# Shaping a minibinder against a Flavobacterium thiol-disulfide isomerase

The target is a thiol-disulfide isomerase from Flavobacterium, or possibly one domain of it.

Target sequence: MKSTIVIALLLFSNAGYTQEWYTNLDTAKARAISENKNILLVFSGSDWNPSSIALEKEVWQSEEFKADVLTHWVLLSADFPQKNPGSKPVNVQNDNMVLAEKYNRDGFFPWIVVLDKYGKVLGKTGYDTEMSVREYINHIKSFLR

Starting binder sequence: MKSKHEYRQEIYDLFDEADTPEDYQRVIDLIDEAFERYPNSEKFVAFLEERYEFYEARREAAQ

Computed backbone of the complex, before any changes:
Amino acid sequence: MKSTIVIALLLFSNAGYTQEWYTNLDTAKARAISENKNILLVFSGSDWNPSSIALEKEVWQSEEFKADVLTHWVLLSADFPQKNPGSKPVNVQNDNMVLAEKYNRDGFFPWIVVLDKYGKVLGKTGYDTEMSVREYINHIKSFLR
Amino acid sequence: MKSKHEYRQEIYDLFDEADTPEDYQRVIDLIDEAFERYPNSEKFVAFLEERYEFYEARREAAQ
């Protein structure tokens, strides 16, 4: 008796979406105005600062945060690597300096700045690794009130 | 009564507006209060010590 093996190739719809991080303030504001969202600006030291690395891994990559981005955030990144500072294009380096002069005058890393769609500061904070991911996300969202 | 998280945020908020030696002294006084409340929390104490050194230098530079 022949056994018929039905091989169902189950293509999982990859619900993973690539988080789009802008690097230019004016571009981020234009997108935020268009989508009626706020801006989440993050200053990081991606290759040297342990808290910046933990924040990326624990919070920005979490499904909880990705869901919030869909409704609340245009993401704006200012990353300042030290091991290979030339790894960023010159226009990104210049944009980072503009952002730092405006929103991170003391040079803290990581530093999180919640902006409205026009670039007005609604709140500023660091990363507290003693908070759960949910608590931290709620802390950031609390500036929207 | 004030939590470590609340101290962190108040320190950030006061620092954002600080310009004068008196302003920086207010931040330093808050750091001292936070340390007295939570002297044995290693990560929090490390945070407070880093901020104290930074703000003290800013206060001296602002004179």

All structures and outcomes here are computed predictions, and none has been tested experimentally.

## 1. Candidate Tyr12Phe

Each candidate is compared with the parent sequence, the best binder so far. Swaps are always in the binder, and residues numbered above 100 belong to the target. Here the swap is Tyr12Phe, in helix 1, where the tyrosine rests against target Trp111, Thr125 and Gly126.

The modelled interface deteriorates, and the parent sequence stays. The candidate has no reliable placement on the target. Only a hydroxyl has been removed, and the tyrosine's contacts do not explain why that matters.

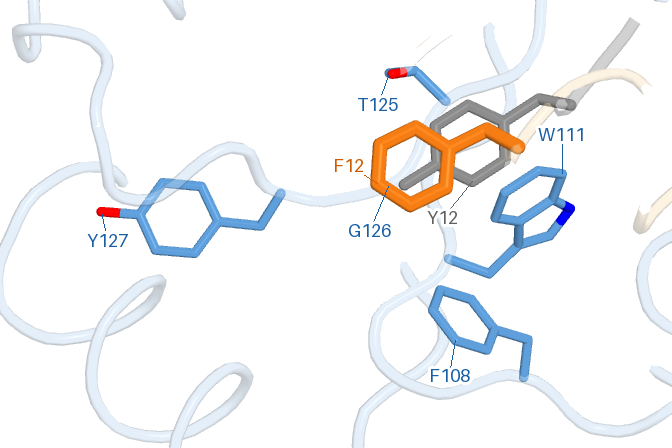
Tyr12Phe near target Trp111, Thr125 and Gly126, with the old side chain gray, the new one orange and target residues blue. Here and below, any dashes link polar atoms that lie close in one sampled model; the description keeps to bonds found in a majority of the models.

## 2. Candidate Tyr55Trp/Arg58Asp

Tyr55Trp/Arg58Asp alters helix 3. Tyr55 has no lasting contact with the target, while Arg58 forms a salt bridge with Asp106.

The modelled interaction is essentially unchanged, so the parent sequence is kept. Trp55 also makes no lasting contact, Asp58 puts like charges together at Asp106, and binder His5 shifts from His139 toward Asp128 and Glu130. Tolerance of a charge reversal suggests that this salt bridge contributes little.

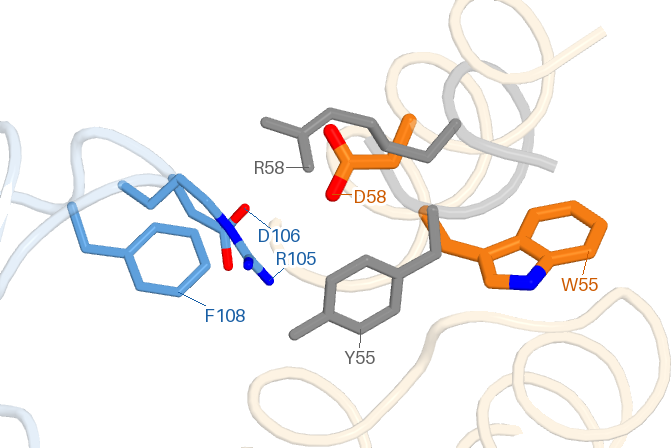
Tyr55Trp/Arg58Asp with target Arg105, Asp106 and Phe108.

## 3. Candidate Tyr12Phe/Asp13Glu

In Tyr12Phe/Asp13Glu, the tyrosine lying on Trp111, Thr125 and Gly126 changes along with an aspartate that only grazes Lys124.

The modelled interface deteriorates sharply, with no dependable binding position. The setback exceeds that of Tyr12Phe alone, so the longer acid at 13 may add a cost.

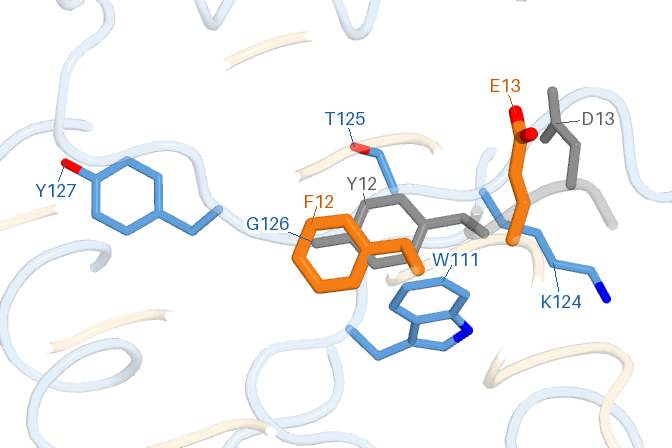
Tyr12Phe/Asp13Glu with target Trp111, Lys124, Thr125 and Gly126.

## 4. Candidate Ala46Glu/Arg58Lys

Both swaps in Ala46Glu/Arg58Lys fall in helix 3. Ala46 makes no persistent target contact, and Arg58 pairs with Asp106.

The modelled interaction gets stronger, and this becomes the parent sequence. Lys58 keeps the salt bridge, and Glu46 stays off the target. Binder Phe15 gains Trp111 and a hydrogen bond from its backbone to Lys124, Asp16 leaves Lys124 for the Arg105 backbone, and His5 loses its hydrogen bond to His139. The benefit may come from this resettling of helix 1, but neither swap can be credited alone.

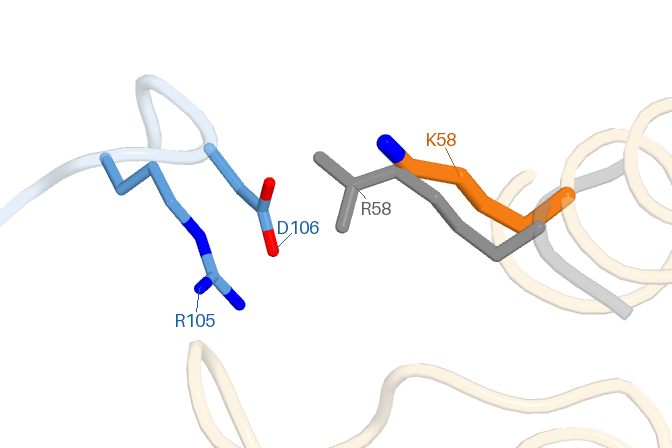
Arg58Lys with target Arg105 and Asp106.

## 5. Candidate Phe15Ile/Asp16Ala/Arg51Phe

Next comes Phe15Ile/Asp16Ala/Arg51Phe. Phe15 lies against Asp106, Phe108 and Trp111, Asp16 hydrogen-bonds to the backbone of Arg105 and Asp106, and Arg51 leans on Phe108.

The modelled interaction gets much weaker, and the binder's position becomes uncertain. Isoleucine is shorter than phenylalanine and branches near the backbone, while alanine cannot make side-chain hydrogen bonds. Either loss could contribute, as could the swap at 51.

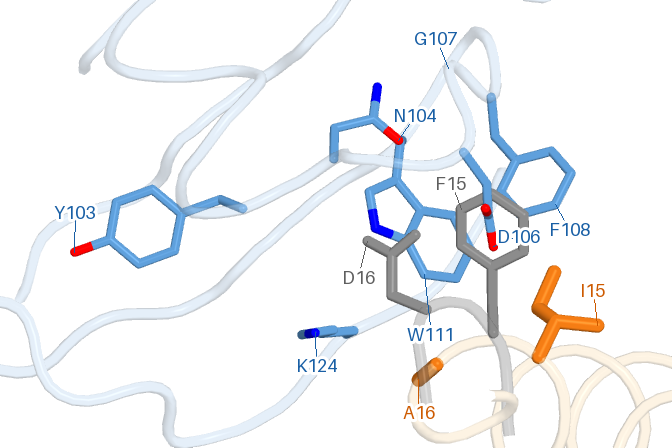
Phe15Ile and Asp16Ala with target Asn104, Asp106, Phe108 and Trp111.

## 6. Candidate Lys4Gln/Arg51Glu/Phe54Tyr

Lys4Gln/Arg51Glu/Phe54Tyr replaces a lysine paired with Glu130, an arginine resting on Phe108 and a phenylalanine now touching Asp106.

A large deterioration of the modelled interface follows, leaving no trustworthy arrangement. Removing positive charge and adding an acid plausibly suits this acidic stretch of the target poorly, though the individual effects are unresolved.

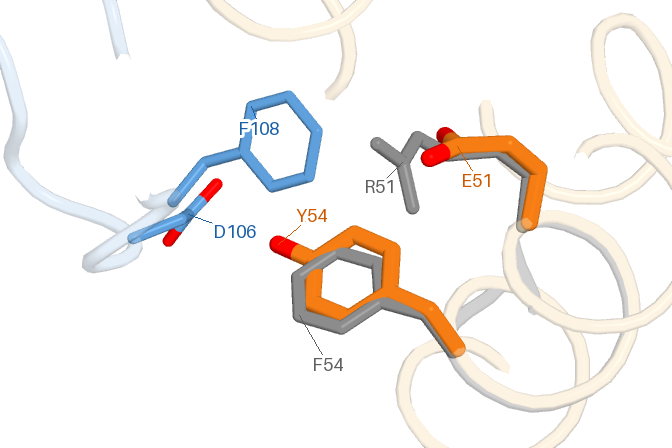
Arg51Glu and Phe54Tyr, overlaid on the parent's pose, with target Asp106 and Phe108.

## 7. Candidate Arg8Lys/Phe15Lys/Asp16Gln

Arg8Lys/Phe15Lys/Asp16Gln changes helix 1. Arg8 forms a salt bridge with Asp128, Phe15 contacts Asp106, Phe108 and Trp111, and Asp16 engages the loop around Arg105.

The modelled interaction gets far weaker, and no clear docking emerges. Lysine at 15 would bring a charge to an aromatic patch, and at 8 it offers fewer hydrogen-bond donors than arginine. Both are possible causes, alongside the lost acid at 16.

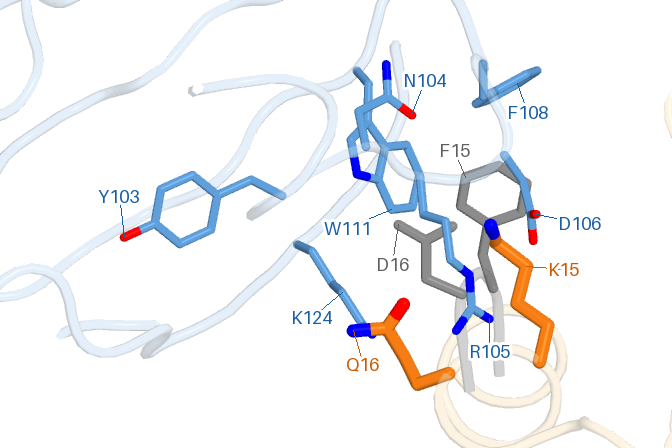
Phe15Lys and Asp16Gln, overlaid on the parent's pose, with target Arg105, Asp106, Phe108 and Trp111.

## 8. Candidate Phe54Arg

The single swap Phe54Arg replaces the helix 3 ring that sits against Asp106.

The modelled interface improves, and Arg54 is carried forward. It hydrogen-bonds to the Asp106 backbone and lies against Phe108. Meanwhile binder Asp16 regains its salt bridge with Lys124, and Phe15 lets go of Trp111 and Lys124. Arginine probably fits because it can both cover a ring and donate hydrogen bonds to an exposed loop backbone.

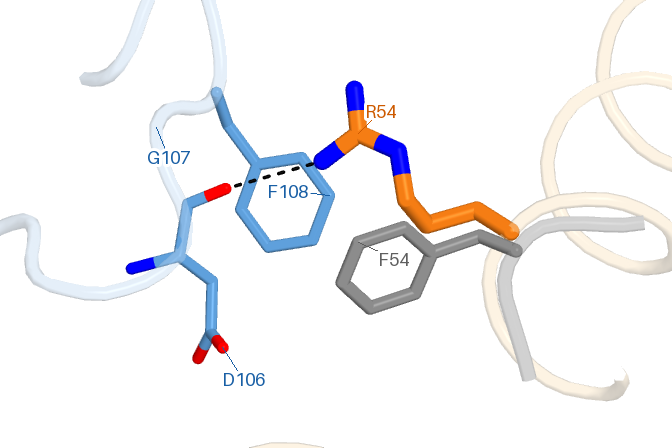
Phe54Arg with target Asp106, Gly107 and Phe108.

## 9. Candidate Arg8Met/Arg37Glu

Arg8Met/Arg37Glu exchanges the arginine paired with Asp128 and a helix 2 arginine with no regular target contact.

The modelled interface deteriorates badly, and the binder finds no settled position. Methionine is long but cannot form a salt bridge, making position 8 the likelier cause. An indirect effect of Glu37 remains possible.

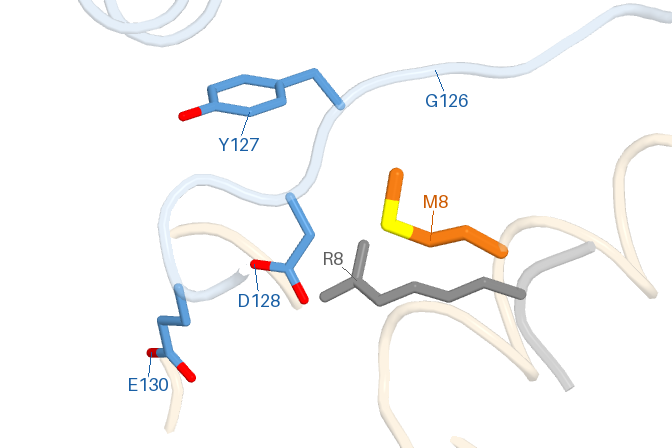
Arg8Met with target Tyr127, Asp128 and Glu130.

## 10. Candidate Tyr12Phe/Phe15Ile/Asp16Ala

Consider Tyr12Phe/Phe15Ile/Asp16Ala. Tyr12 covers Trp111, Thr125 and Gly126, Phe15 touches Asp106 and Phe108, and Asp16 pairs with Lys124.

The modelled interaction gets much weaker, with no credible placement. Ile15 and Ala16 also appeared together in candidate 5, which casts suspicion on that pair without separating its members.

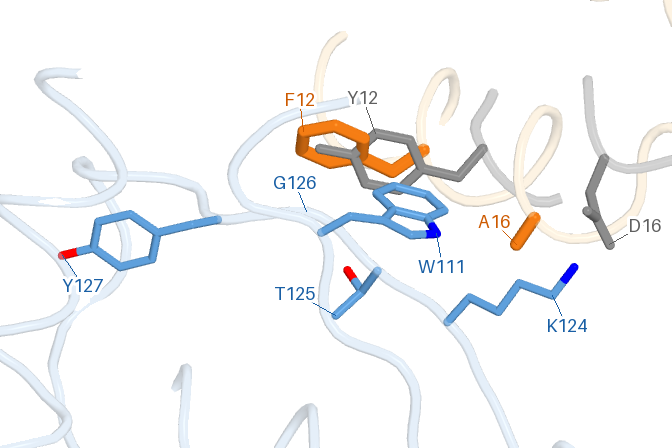
Tyr12Phe and Asp16Ala with target Trp111, Lys124, Thr125 and Gly126.

## 11. Candidate Tyr12Phe/Asp16Ala/Asp19Glu

Tyr12Phe/Asp16Ala/Asp19Glu again changes the ring on Trp111, Thr125 and Gly126 and the acid paired with Lys124. Asp19, in a binder loop, has no sustained target contact.

The modelled interface deteriorates greatly, and the binder docks differently. Phe12 now meets Glu135, Asn138, His139 and Ser142, Ala16 just brushes Arg145, and Glu19 stays free. Losing the Asp16 charge may remove an anchor for the original orientation.

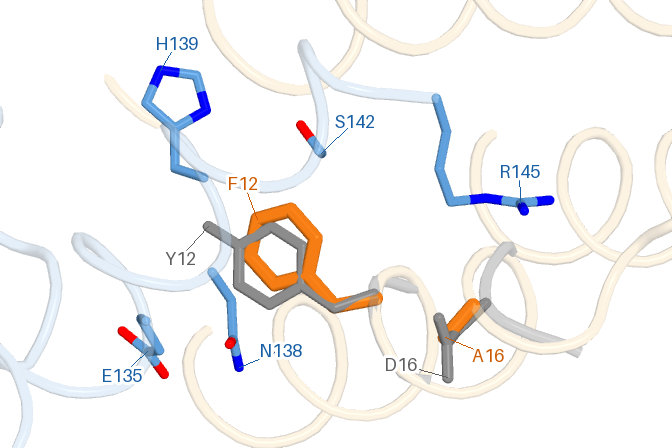
Tyr12Phe and Asp16Ala, with the parent overlaid on the candidate's pose, near target Glu135, Asn138, His139, Ser142 and Arg145.

## 12. Candidate Tyr12Phe/Phe15Met/Lys43Asp

In Tyr12Phe/Phe15Met/Lys43Asp, the outgoing tyrosine touches Trp111, Thr125 and Gly126, the phenylalanine touches Asp106 and Phe108, and the helix 3 lysine touches Glu130.

The modelled interaction gets much stronger, and all three swaps enter the parent sequence. Phe12 keeps the tyrosine's partners, Met15 lies on Phe108, and Asp43 touches Glu130 despite their like charges. Binder Arg8 adds a salt bridge to Glu130, and His5 settles against Asp128. The Gln9 contact with Phe143, the Arg51 contact with Phe108 and the Lys58 salt bridge disappear.

Perhaps flexible methionine lets helix 1 seat better, or removing Lys43 frees Glu130 for Arg8. No swap is isolated, but Tyr12Phe was unfavorable alone in the starting design, so context appears to matter.

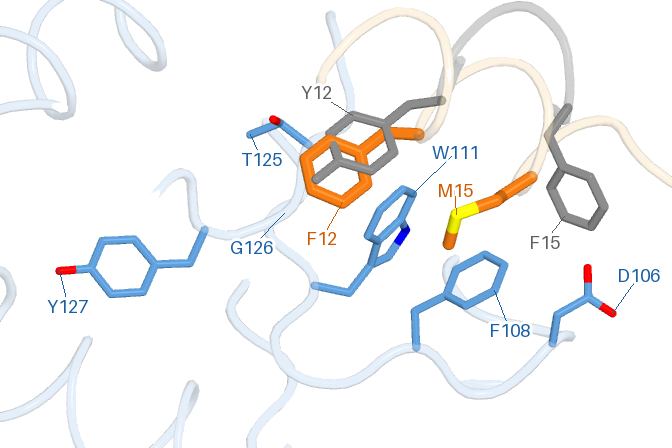
Tyr12Phe and Phe15Met with target Phe108, Trp111, Thr125 and Gly126.

## 13. Candidate Gln9Ser

Gln9Ser shortens a helix 1 side chain that hydrogen-bonds to Thr125, His139 and the Lys124 backbone.

With this swap alone, the modelled interface deteriorates severely and the docking becomes unreliable. Serine is polar too, but probably lacks the reach and the paired donor and acceptor that let glutamine link the target's strand and helix.

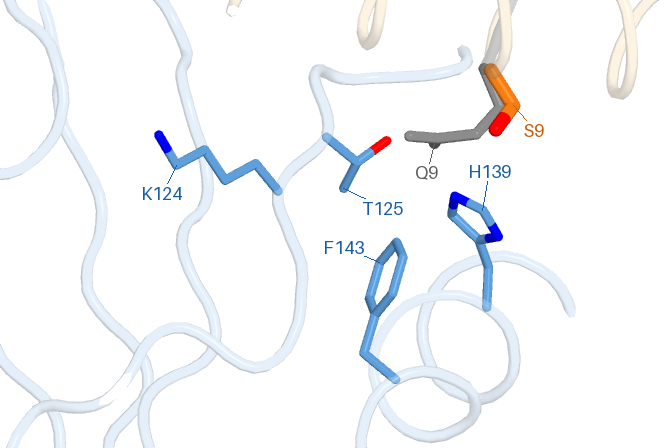
Gln9Ser, overlaid on the parent's pose, with target Lys124, Thr125 and His139.

## 14. Candidate His5Ile/Asp16Tyr/Arg54Asn

His5Ile/Asp16Tyr/Arg54Asn spans the interface. His5 hydrogen-bonds to Asp128 and touches Glu130 and Met131, Asp16 meets Trp111 and Lys124, and Arg54 engages Phe108 and the Asp106 backbone.

The modelled interaction gets far weaker, without a well-defined complex. Isoleucine loses hydrogen bonding, tyrosine loses charge and asparagine loses reach, and any of these could be responsible.

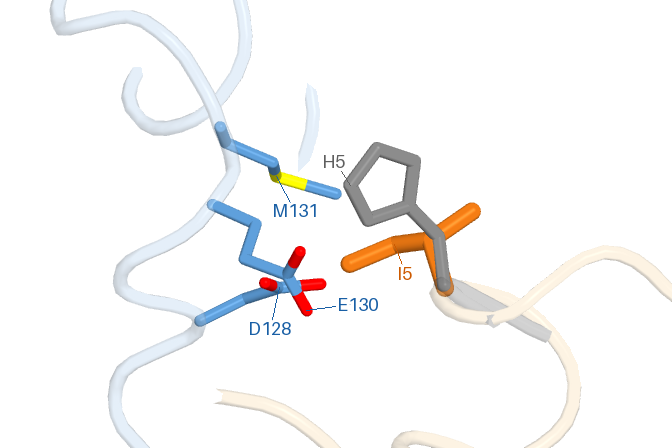
His5Ile, overlaid on the parent's pose, with target Asp128, Glu130 and Met131.

## 15. Candidate Phe12Tyr/Pro39Lys

Phe12Tyr/Pro39Lys restores the hydroxyl to the ring on Trp111, Thr125 and Gly126, and replaces a loop proline that has no stable target contact.

The modelled interface deteriorates markedly. Tyr12 keeps the same partners, and Lys39 gains none. Binder His5 leaves Asp128 and Glu130 for His139, while Arg51 reaches Phe108 and Tyr55 hydrogen-bonds to Asp106. The hydroxyl may nudge helix 1, or losing proline may loosen the binder's loop. Either way, new contacts do not guarantee a better prediction.

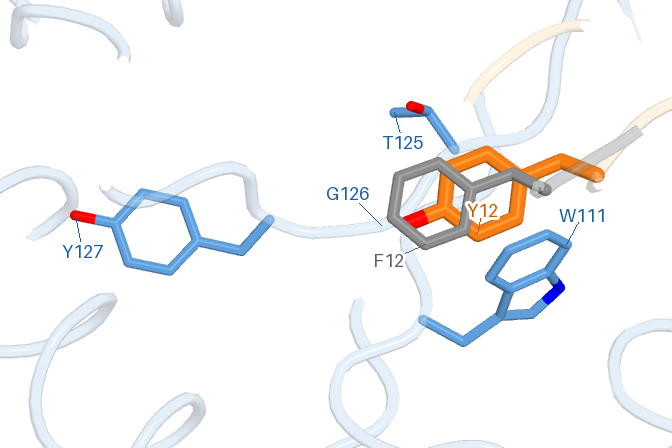
Phe12Tyr with target Trp111, Thr125, Gly126 and Tyr127.

## 16. Candidate Arg8Met/Met15Tyr/Asp16Trp

Arg8Met/Met15Tyr/Asp16Trp replaces the arginine bridging Asp128 and Glu130, the methionine on Phe108 and the aspartate beside Trp111 and Lys124.

The modelled interaction gets much weaker, and the binder's location is unresolved. Salt bridges are removed at both ends of the helix, and the larger rings may also crowd the surface.

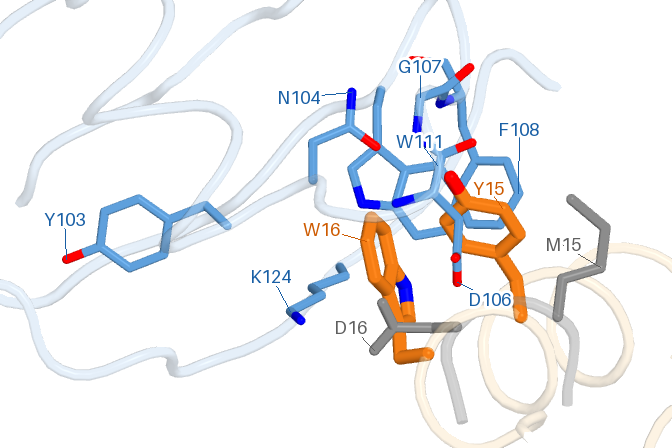
Met15Tyr and Asp16Trp, overlaid on the parent's pose, with target Phe108, Trp111 and Lys124.

## 17. Candidate Asp16Glu

Asp16Glu adds one methylene to the acid that lies against Trp111 and pairs with Lys124.

The modelled interface deteriorates steeply, and no convincing placement remains. Since the charge is preserved, geometry is the likely explanation: the site seems to need a short acid.

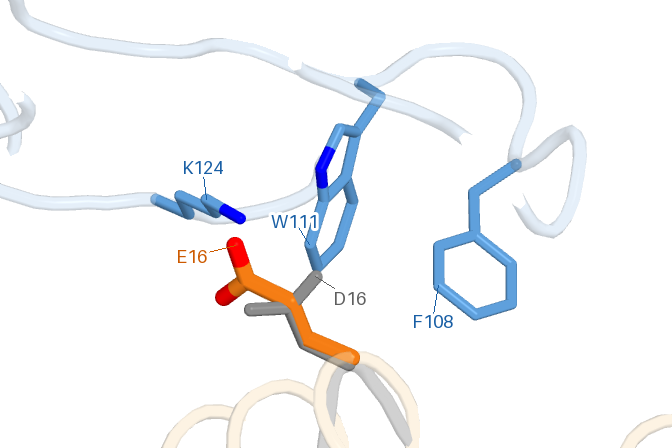
Asp16Glu, overlaid on the parent's pose, with target Phe108, Trp111 and Lys124.

## 18. Candidate Arg8Lys/Phe12Tyr/Asp13Glu

Arg8Lys/Phe12Tyr/Asp13Glu makes chemically conservative swaps. Arg8 pairs with Asp128 and Glu130, Phe12 covers Trp111, Thr125 and Gly126, and Asp13 skims Lys124.

The modelled interaction gets far weaker, with the docking again in doubt. Lysine may span the two acids less well than arginine, but each of these swaps has appeared in another unfavorable candidate, so the cause is ambiguous.

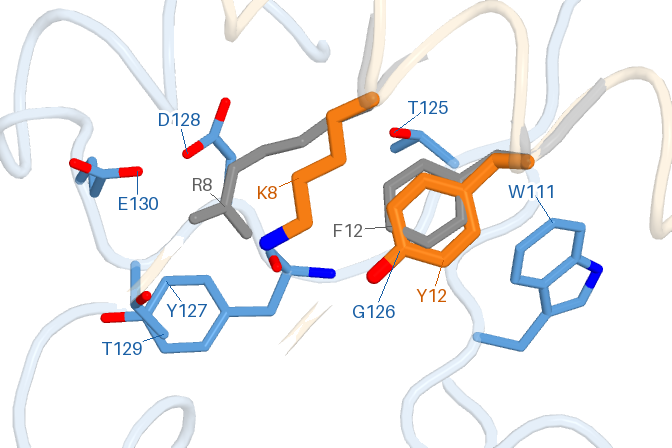
Arg8Lys and Phe12Tyr, overlaid on the parent's pose, with target Trp111, Gly126, Asp128 and Glu130.

## 19. Candidate Phe12Val/Asp13Trp/Asp16Glu

Phe12Val/Asp13Trp/Asp16Glu changes the ring on Trp111, Thr125 and Gly126, the aspartate at the edge of Lys124, and the aspartate paired with that lysine.

The modelled interface deteriorates heavily, and no firm position is found. Asp16Glu alone already causes a large setback, so little can be concluded about the other swaps, although valine would probably cover less of the strand.

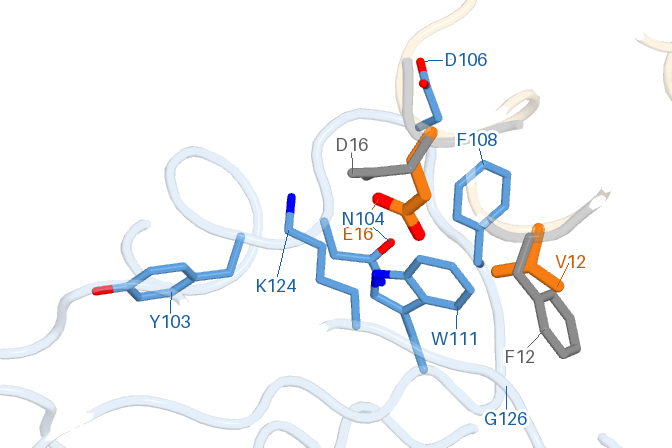
Phe12Val and Asp16Glu, overlaid on the parent's pose, with target Trp111, Lys124 and Gly126.

## The resulting design and what the target favors

The best design overall is candidate 12, which differs from the start by Tyr12Phe/Phe15Met/Lys43Asp/Ala46Glu/Phe54Arg/Arg58Lys. Its interface is confidently predicted, and its modelled interaction is much stronger than that of the starting binder.

Final binder sequence: MKSKHEYRQEIFDLMDEADTPEDYQRVIDLIDEAFERYPNSEDFVEFLEERYERYEAKREAAQ

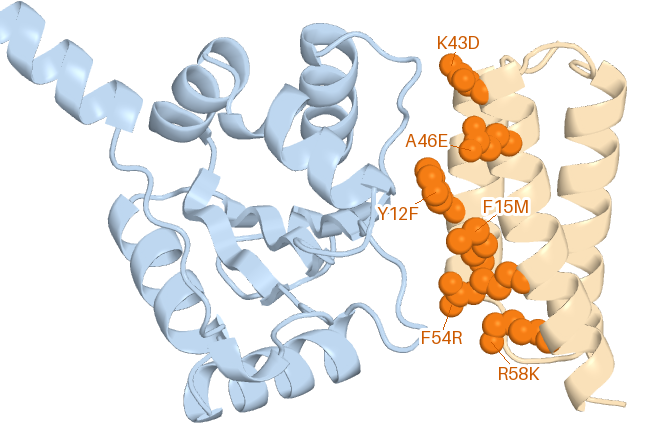
The final complex, with the target pale blue, the binder pale orange and side chains that differ from the start shown as orange spheres.

The predictions favor an interface carried mainly by binder helix 1. At one end, Lys4, His5 and Arg8 offer positive charge and hydrogen bonds to target Asp128 and Glu130. In the middle, position 9 needs glutamine's reach toward Thr125, His139 and the Lys124 backbone. Position 12 suits an aromatic ring over Trp111, Thr125 and Gly126, with phenylalanine apparently preferred in the final context, and position 15 suits a sizeable nonpolar side chain on Phe108.

At the other end, the predictions favor aspartate at 16 beside Lys124, while binder Asp19 pairs with Arg105 in the final model. From helix 3, arginine at 54 serves both Phe108 and the Asp106 backbone, whereas the salt bridge from 58 appears dispensable.

Single swaps give the clearest predicted warnings: avoid shortening Gln9 or lengthening Asp16. Combined swaps also argue, less directly, against replacing Arg8, removing the charge at 16, or stripping positive charge from the face that meets the target's acidic loops.